Researcher: The target is a putative phage head-tail adaptor of the SPP1 family, from Proteiniclasticum; the sequence may be one domain of it: MIRRNKYTHDELNSGQLSYGCDKHTRDAAGKRTGSTFEIAGILNFKNMSLRESDYNLYEAIDKVIARKVKVYYVPGIEKNHKVILEGEKYDITRIDPDNEKTFLYLYLERVNV
The starting binder is a 90-residue minibinder: HNFFAAFGDQSESIRETTRYQYRPILNLMRDDLTQELEESPVDEEKTEMIQELIEQIEEQFEILAEPDFDVEEIMQNVYQIETEVFEVLQ

Structure prediction before any mutation:
């Protein structure tokens, strides 16, 4: 029996995340007056365990990876985006597509807000 | 269950991302259901269930092609379809 484990309920069943950009509002003088989060997309995700090698790699550059998540492959997600997941905002440190471009693995660092 | 209400209006960017996310999932489920019919001649009840699920999948492709489709509706429909497909193919 061939298992078809690429569906959302088997593969991406940890919830939904959104990703997008902060948009800064400015007055006529260019002074920042505030910001809003502009959502570019909403993706189902799966929580992934961080491996020891993941920790070792990012310790060397003084970054702490808070989360690793798996999502379906979509174009247009970039490292300058933010992710909102379970009410918390994250920076994207790394985006790894798999070889067949079925999934993306996102490595997330907590934003200090 | 209305988790999209917290995000405000559904933008075209959100709809386009939803199309990218769900079209491959819908194709995969349709392929898996078609393969089940070809490889495992099943009883009439299971055959009818599979054919109905394929029809539901085709309906989602039609919804996704609309310029103003409801993202929440697609996510709810696909979740339900996936649940039934998983049960039928186990």
């Amino acid at each position: 029996m061939i298992r078809r484990n690429k569906y959302t309920h088997d593969e991406l069943n940890s919830g939904q995340l959104s990703y997008g950009c902060d948009k800064h509002t400015r007055d006529a003088a260019g002074k920042r007056t505030g910001s809003t989060f502009e959502i570019a997309g909403i993706l189902n995700f799966k929580n992934m365990s961080l491996r020891e090698s993941d920790y070792n790699l990012y310790e060397a550059i003084d970054k702490v990876i808070a989360r690793k998540v798996k999502v379906y492959y979509v174009p247009g997600i970039e490292k300058n985006h933010k992710v909102i997941l379970e009410g918390e905002k994250y920076d994207i440190t790394r985006i790894d597509p798999d070889n067949e471009k079925t999934f993306l693995y996102l490595y997330l660092e907590r934003v200090n807000v | 269950h209305n988790f999209f209400a917290a995000f405000g209006d559904q933008s075209e960017s959100i709809r386009e991302t939803t199309r990218y996310q769900y079209r491959p999932i819908l194709n995969l489920m349709r392929d898996d259901l078609t393969q089940e019919l070809e490889e495992s001649p099943v009883d009439e009840e299971k055959t009818e269930m599979i054919q109905e699920l394929i029809e539901q999948i085709e309906e989602q492709f039609e919804i996704l092609a609309e310029p103003d489709f409801d993202v929440e509706e697609i996510m709810q429909n696909v979740y339900q379809i996936e649940t039934e497909v998983f049960e039928v193919l186990q």
Where on the target does it sit?

Modeller: On a strand running from Ile39 to Asn44, with Gln16, Tyr19 and Tyr72 beside it, and on two loops, Arg3 to Asp10 and Tyr73 to Pro75. The binder's helix 1 does most of the work. Its Thr17 and Gln21 hydrogen-bond along the strand, while Leu28, Met29 and Asp32 reach target Tyr7. Phe7, in the binder's N-terminal loop, packs on Ile42, and helix 3 adds Glu82, Val85 and Phe86 near Tyr7, Thr8 and His9. All of this is modelled, the structures and the binding effects alike, and experiments could disagree.

Researcher: The first step puts histidine in place of Asp32, on helix 1. Does this variant represent a predicted improvement in binding?

Modeller: Yes, a predicted improvement, so His32 joins the template. Asp32 hydrogen-bonds to target Tyr7. His32 gives that up, but its side chain hydrogen-bonds to the backbone of Asn5 and packs against Asn5, Lys6 and Tyr7. A likely reason is that the ring offers more surface for packing than the small acid does.

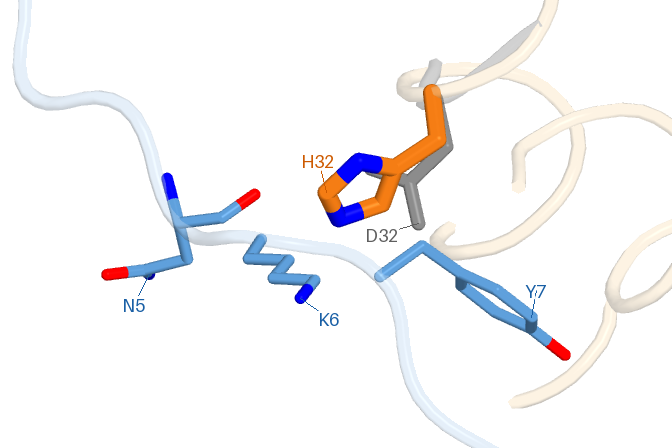
Aspartate-to-histidine mutation at binder position 32, with the old side chain in gray, the new one in orange and target Asn5, Lys6 and Tyr7 in blue; the old binder is laid onto the new pose. Only one of the repeated predictions is pictured each time, with dashes for its possible hydrogen bonds; the text goes by what most predictions agree on, which may be fewer bonds.

Researcher: Next come three mutations together: valine in place of Phe7 in the loop, aspartate in place of Leu28 on helix 1, and leucine in place of Ile81 on helix 3. Do they raise, lower or preserve predicted binding?

Modeller: They raise it, by prediction, and all three enter the template. Val7 packs on Ile42, which Phe7 only grazes by this point. Asp28 gives up most of Leu28's packing on Tyr7, and position 81 has no steady target contact either way. Elsewhere, the backbone of binder Ala5 gains a hydrogen bond to Gln16, and His32 gains one to the backbone of Tyr7. The smaller valine may simply fit better against Ile42, but the step can't say which mutation helps.

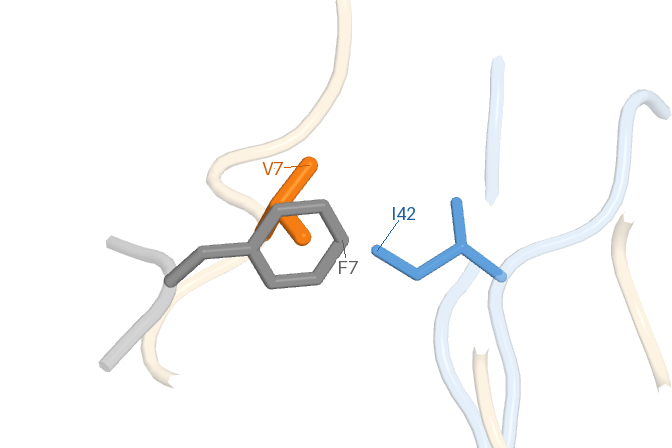
Phenylalanine-to-valine mutation at binder position 7, shown with target Ile42.

Researcher: Now arginine in place of Phe86, on helix 3. In which direction does that push predicted binding?

Modeller: Downward, so the template keeps Phe86. The phenylalanine packs on target Tyr7 and His9. Arg86 trades that for a salt bridge with Asp10. The new charge pair is reasonable chemistry, but it apparently doesn't repay the lost aromatic packing.

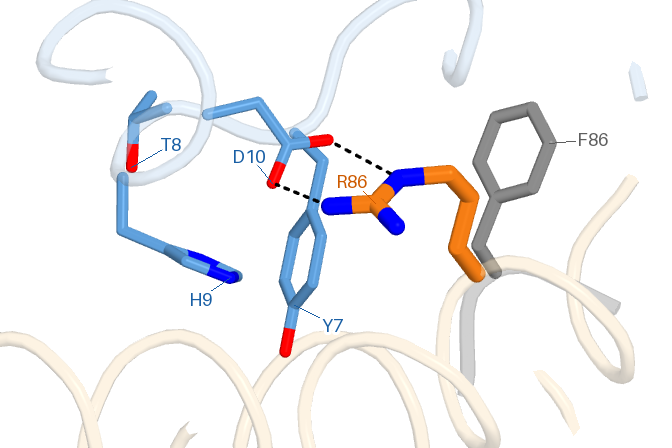
Phenylalanine-to-arginine mutation at binder position 86, shown with target Tyr7, Thr8, His9 and Asp10.

Researcher: Another combined step: leucine in place of Gln35 and proline in place of Glu38, both on helix 1, with arginine in place of Glu82 on helix 3. Should it be considered a predicted gain of binding?

Modeller: No, it is predicted to lose binding, and the template stands. Arg82 removes a negative charge that sits near target Asp10, and hydrogen-bonds to the backbone of Glu11. Leu35 loses a slight touch on Arg4, and position 38 meets no target residue before or after. Binder Ile14 also loses its backbone hydrogen bond with Ala40. Proline tends to disrupt helices, which may contribute, but the three effects can't be separated.

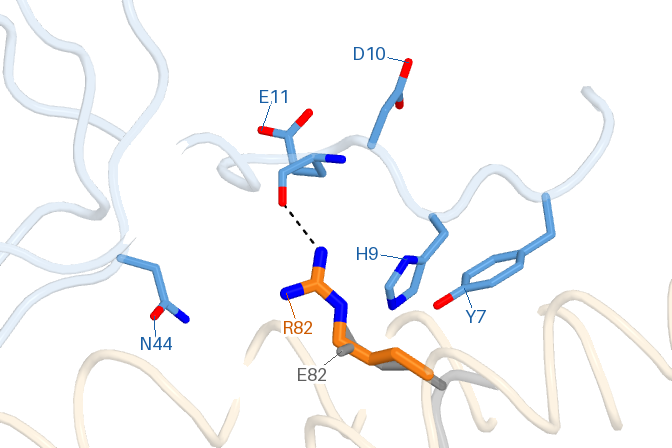
Glutamate-to-arginine mutation at binder position 82, shown with target Tyr7, His9, Asp10, Glu11 and Asn44.

Researcher: Leucine in place of Tyr22, on helix 1. Is this variant a predicted improvement?

Modeller: No, a large predicted regression; Tyr22 stays. In the template it makes only light contact with Gln16 and Asn44, although in the starting design it hydrogen-bonds to Asn44. With Leu22 the model finds no dependable placement for the binder. Leucine has no hydroxyl to offer those polar neighbours, which may be part of the story, but such light contacts don't explain so large a drop.

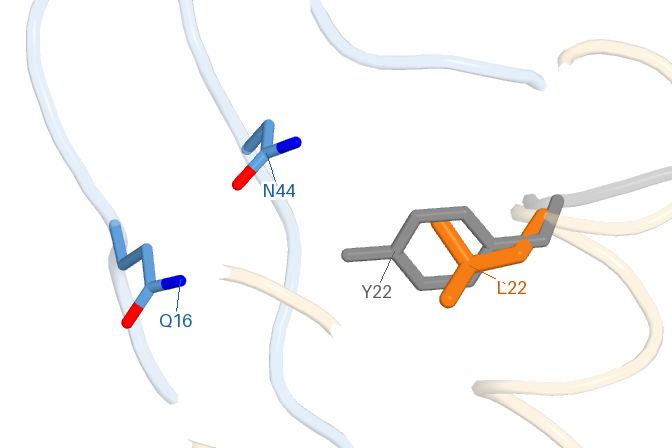
Tyrosine-to-leucine mutation at binder position 22, shown with target Gln16 and Asn44.

Researcher: Position 35 again, alone this time: arginine in place of Gln35. Does it raise, lower or preserve predicted binding?

Modeller: It preserves it, more or less, and the template keeps Gln35. The glutamine brushes Arg4; Arg35 brushes Arg4 and Asn5. His32 loses its hydrogen bond to the backbone of Tyr7 but is otherwise undisturbed. A positive charge next to Arg4 has little to gain, which fits the flat result.

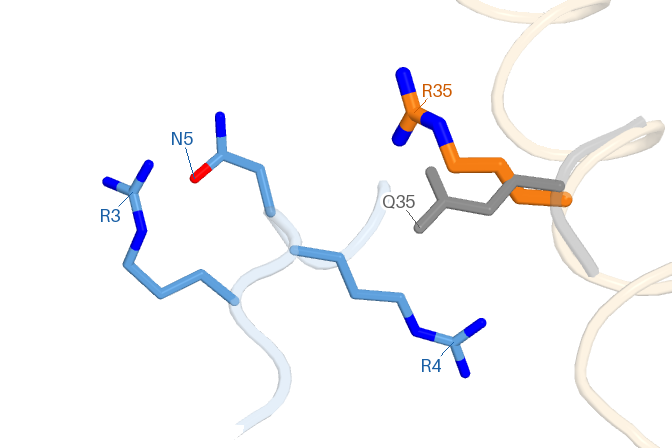
Glutamine-to-arginine mutation at binder position 35, shown with target Arg3, Arg4 and Asn5.

Researcher: What about aspartate in place of His32, restoring the starting residue within the current template? Which way does predicted binding go?

Modeller: Sharply downward, so His32 stays. Asp32 regains its hydrogen bond to Tyr7 and even forms a salt bridge with Lys6. What disappears is histidine's hydrogen bonding to the backbone of Asn5 and Tyr7, and its packing on Lys6. Phe86 also shifts from His9 to Asn5. The histidine's mix of ring packing and backbone hydrogen bonding seems worth more here than a charge pair.

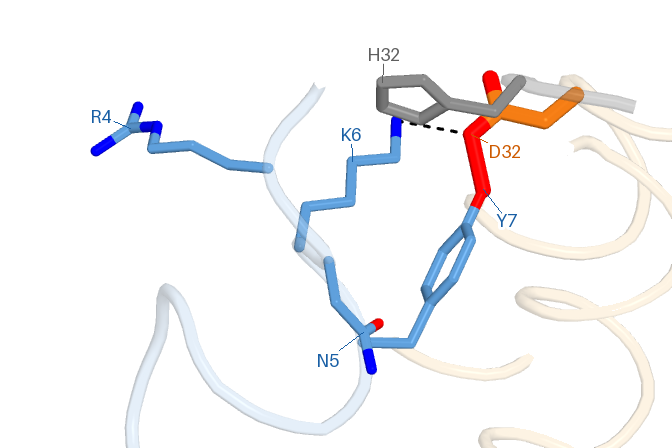
Histidine-to-aspartate mutation at binder position 32, shown with target Arg4, Asn5, Lys6 and Tyr7.

Researcher: Isoleucine in place of Glu38, on helix 1. Should it be considered a predicted gain of binding?

Modeller: No, predicted binding is about neutral, and the template is unchanged. Neither residue has a steady target contact, so there is little for the mutation to alter. The one difference is that His32 loses its hydrogen bond to the backbone of Tyr7, as it does with Arg35, again at no clear cost.

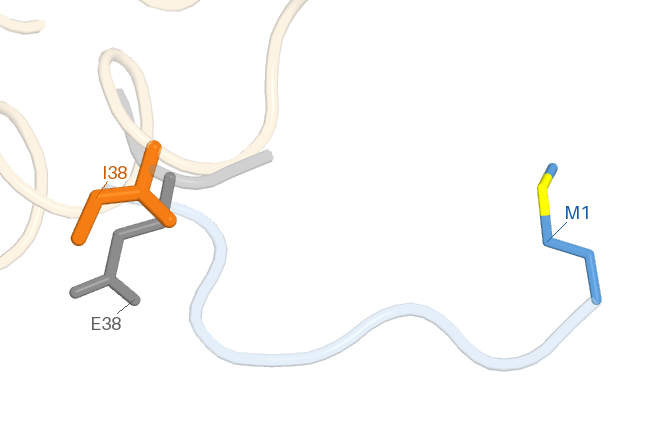
Glutamate-to-isoleucine mutation at binder position 38, shown with target Met1.

Researcher: Three on helix 1 together: isoleucine in place of Gln21, tyrosine in place of Ile25, and methionine in place of His32. Is the combination a predicted improvement?

Modeller: No, a severe predicted regression, and none is kept. Gln21 packs on Leu43, Asn44 and Tyr72 and hydrogen-bonds to the backbone of Asn44. Ile25 packs on Asp10 and Tyr72, and His32 holds the Asn5 to Tyr7 loop. The variant has no reliable modelled pose, so there are no new contacts to compare. Isoleucine and methionine can't replace the side-chain hydrogen bonds of glutamine and histidine, a plausible cause, though the blame can't be divided.

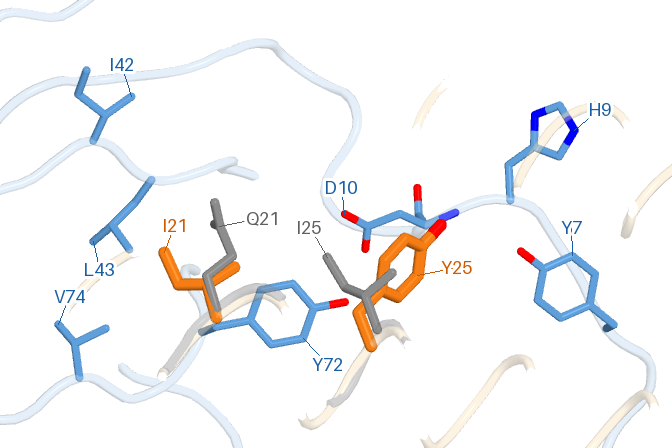
Glutamine-to-isoleucine and isoleucine-to-tyrosine mutations at binder positions 21 and 25, shown with target Tyr7, His9, Asp10, Ile42, Leu43, Tyr72 and Val74; the variant is laid onto the earlier design's pose.

Researcher: Threonine in place of Glu82, on helix 3. Glu82 sits near target Asp10, another acid. Does removing its charge raise, lower or preserve predicted binding?

Modeller: It lowers it, by a wide margin, and Glu82 stays. The modelled complex loses its confident arrangement altogether. Relieving two like charges would be expected to help, so the template's contacts don't explain this result.

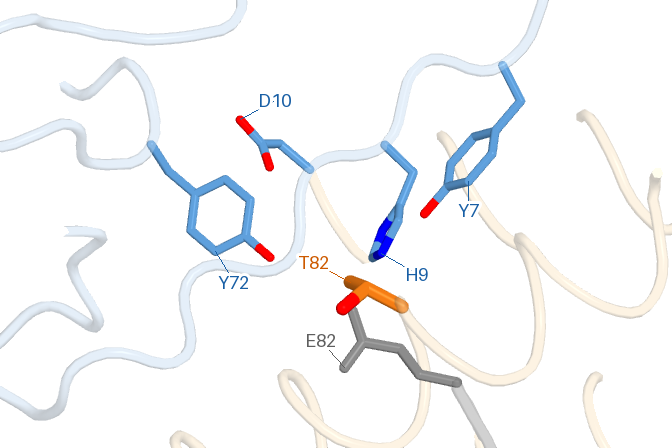
Glutamate-to-threonine mutation at binder position 82, shown with target Tyr7, His9, Asp10 and Tyr72.

Researcher: Phenylalanine in place of Asp28, on helix 1, facing Tyr7. In which direction does predicted binding move?

Modeller: Downward, so Asp28 remains. Phe28 does pack on Tyr7, which Asp28 hardly meets. Meanwhile Ile25 loses its packing on Asp10, and His32 its hydrogen bond to the backbone of Tyr7. Extra aromatic contact at this spot seems not to pay for what shifts around it.

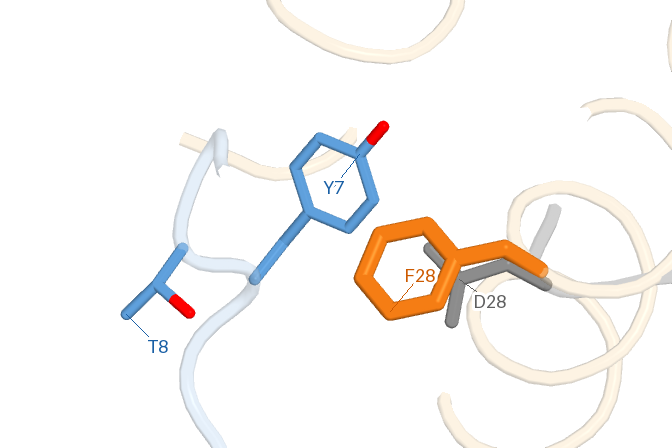
Aspartate-to-phenylalanine mutation at binder position 28, shown with target Tyr7 and Thr8.

Researcher: Asparagine in place of Val7 and aspartate in place of Ser11, both in the loop, plus methionine in place of Gln21 on helix 1. Is this a predicted gain-of-binding variant?

Modeller: No, it is predicted to lose binding heavily, and the template carries on without it. Val7 packs on Ile42, Ser11 just grazes Ile39, and Gln21 has its packing and backbone hydrogen bond on the strand. No trustworthy pose comes out for the variant. Polar asparagine is a poor match for greasy Ile42, one possible factor among three.

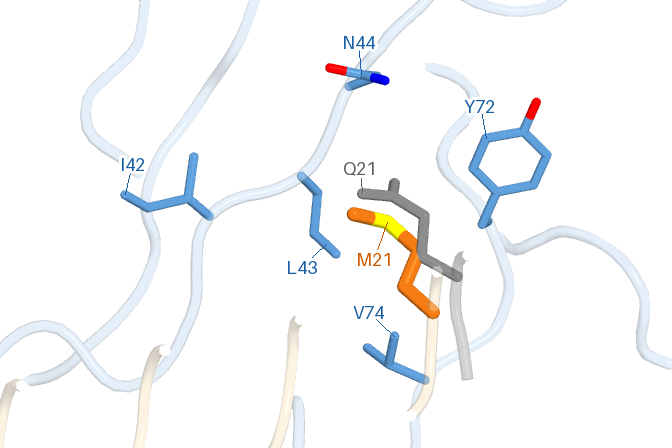
Glutamine-to-methionine mutation at binder position 21, shown with target Ile42, Leu43, Asn44, Tyr72 and Val74.

Researcher: Isoleucine in place of Val7 in the loop, with leucine in place of Pro24 and arginine in place of His32 on helix 1. Do they make a predicted improvement?

Modeller: No, a large predicted regression; all three are dropped. Ile7 still packs on Ile42, and Leu24 still packs on Tyr72, as Pro24 does. Arg32 keeps only packing on Tyr7, losing the hydrogen bonds to the loop backbone and the contact with Lys6. The Ala5 backbone hydrogen bond to Gln16 goes too. Arginine's positive charge near Lys6 may be unwelcome, but the step doesn't isolate it.

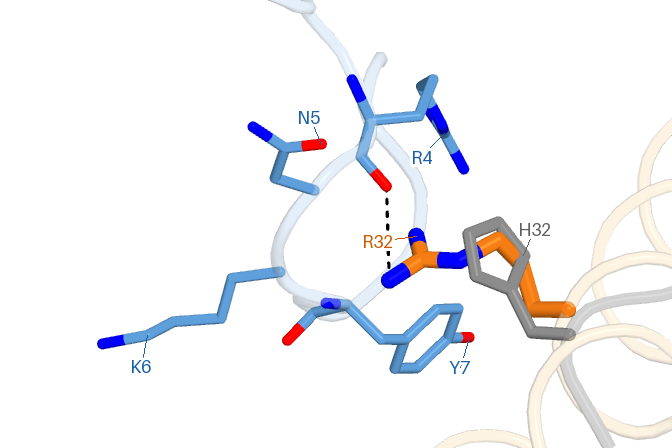
Histidine-to-arginine mutation at binder position 32, shown with target Arg4, Asn5, Lys6 and Tyr7.

Researcher: Valine in place of Ile14, on helix 1 beside the strand. Does it raise, lower or preserve predicted binding?

Modeller: It raises it, by prediction, and Val14 enters the template. Ile14 packs on Ile39 and shares a backbone hydrogen bond with Ala40. Val14 keeps both and packs on Ala40 as well. Thr17 now packs on Tyr19, and Asp28 forms a salt bridge with Arg4. The slimmer side chain may let the helix settle more comfortably on the strand.

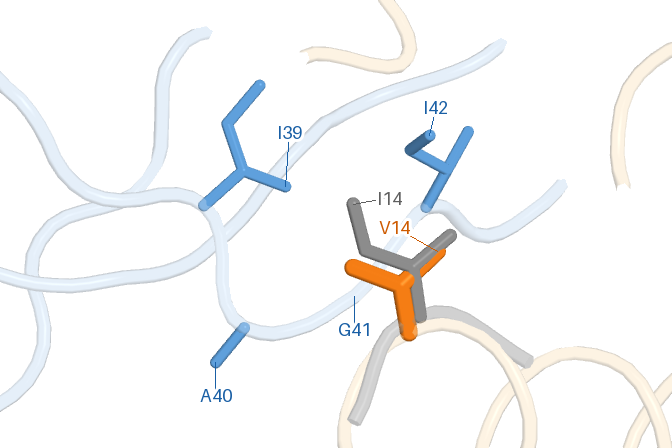
Isoleucine-to-valine mutation at binder position 14, shown with target Ile39, Ala40, Gly41 and Ile42.

Researcher: On that updated template, arginine in place of Thr18, on helix 1. Which way does predicted binding go?

Modeller: Steeply downward, so Thr18 stays. It has no steady target contact, yet with Arg18 the model can no longer place the binder with confidence. The contacts offer no explanation, beyond the general point that arginine is far bulkier and charged.

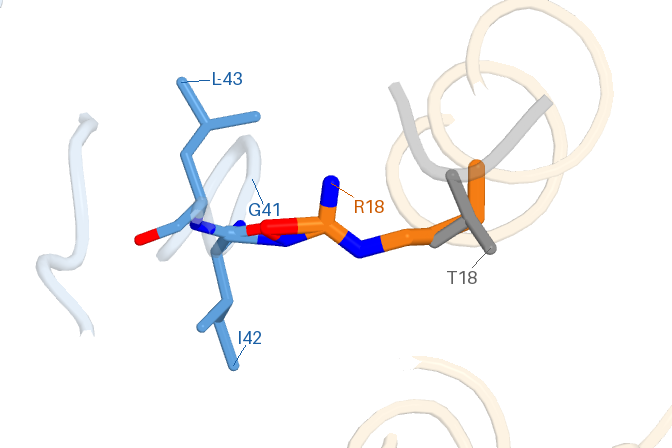
Threonine-to-arginine mutation at binder position 18, shown with target Gly41, Ile42 and Leu43.

Researcher: And alanine in place of Glu55, on helix 2? Should it count as a predicted gain of binding?

Modeller: No, predicted binding is about neutral, and Glu55 is retained. Neither side chain has a steady target contact, which fits the lack of effect.

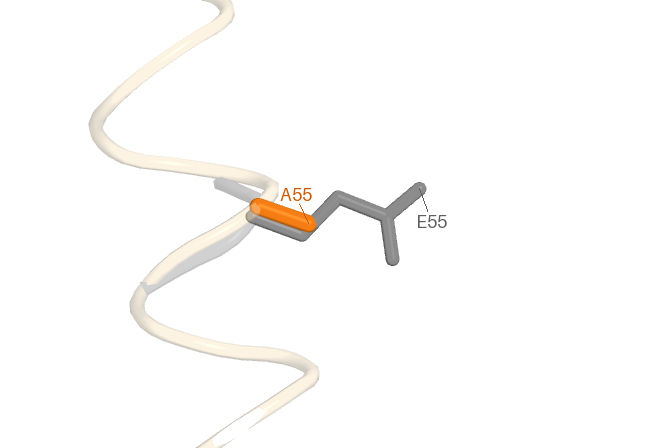
Glutamate-to-alanine mutation at binder position 55, where no target residue is close enough to be drawn.

Researcher: Which design is the overall best, then?

Modeller: The template with Val7, Val14, Asp28, His32 and Leu81, predicted to bind far better than the starting design.
Final design: HNFFAAVGDQSESVRETTRYQYRPILNDMRDHLTQELEESPVDEEKTEMIQELIEQIEEQFEILAEPDFDVEEIMQNVYQLETEVFEVLQ

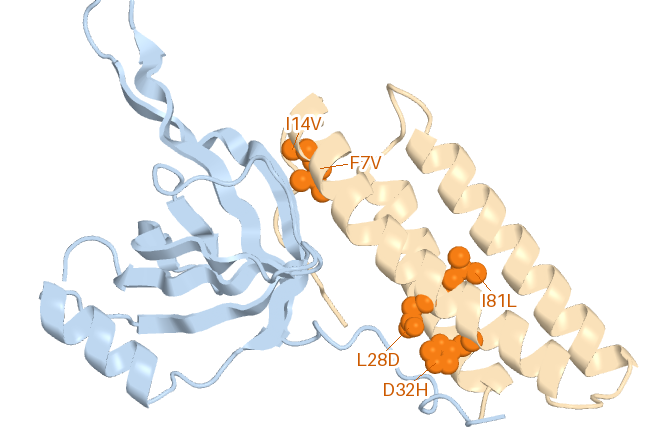
The whole final complex, with the target in pale blue, the binder in pale orange, and the side chains that differ from the start as orange spheres.

Researcher: What does this target want from a binder?

Modeller: The predictions favor a helix laid along the Ile39 to Asn44 strand. Position 14 wants a compact greasy residue, with valine ahead of isoleucine. Position 21 seems to want glutamine, which packs and hydrogen-bonds at once; isoleucine and methionine appear only in failed combinations, so that is less certain. Tyr22 is best kept.

At the Arg3 to Asp10 loop, position 32 favors histidine. Aspartate is clearly worse in direct comparison, while methionine and arginine are tested only alongside other mutations. Position 28 favors aspartate over phenylalanine, and in the final design it pairs with Arg4. On helix 3, position 86 wants an aromatic residue rather than arginine, and Glu82 is best left alone, for reasons the contacts don't reveal.

In the loop, valine at position 7 suits Ile42, though it is never tested by itself. Positions 38 and 55 tolerate the single changes tried, as does 35 with arginine. Thr18 is the caution: lacking a target contact doesn't make a position safe to change.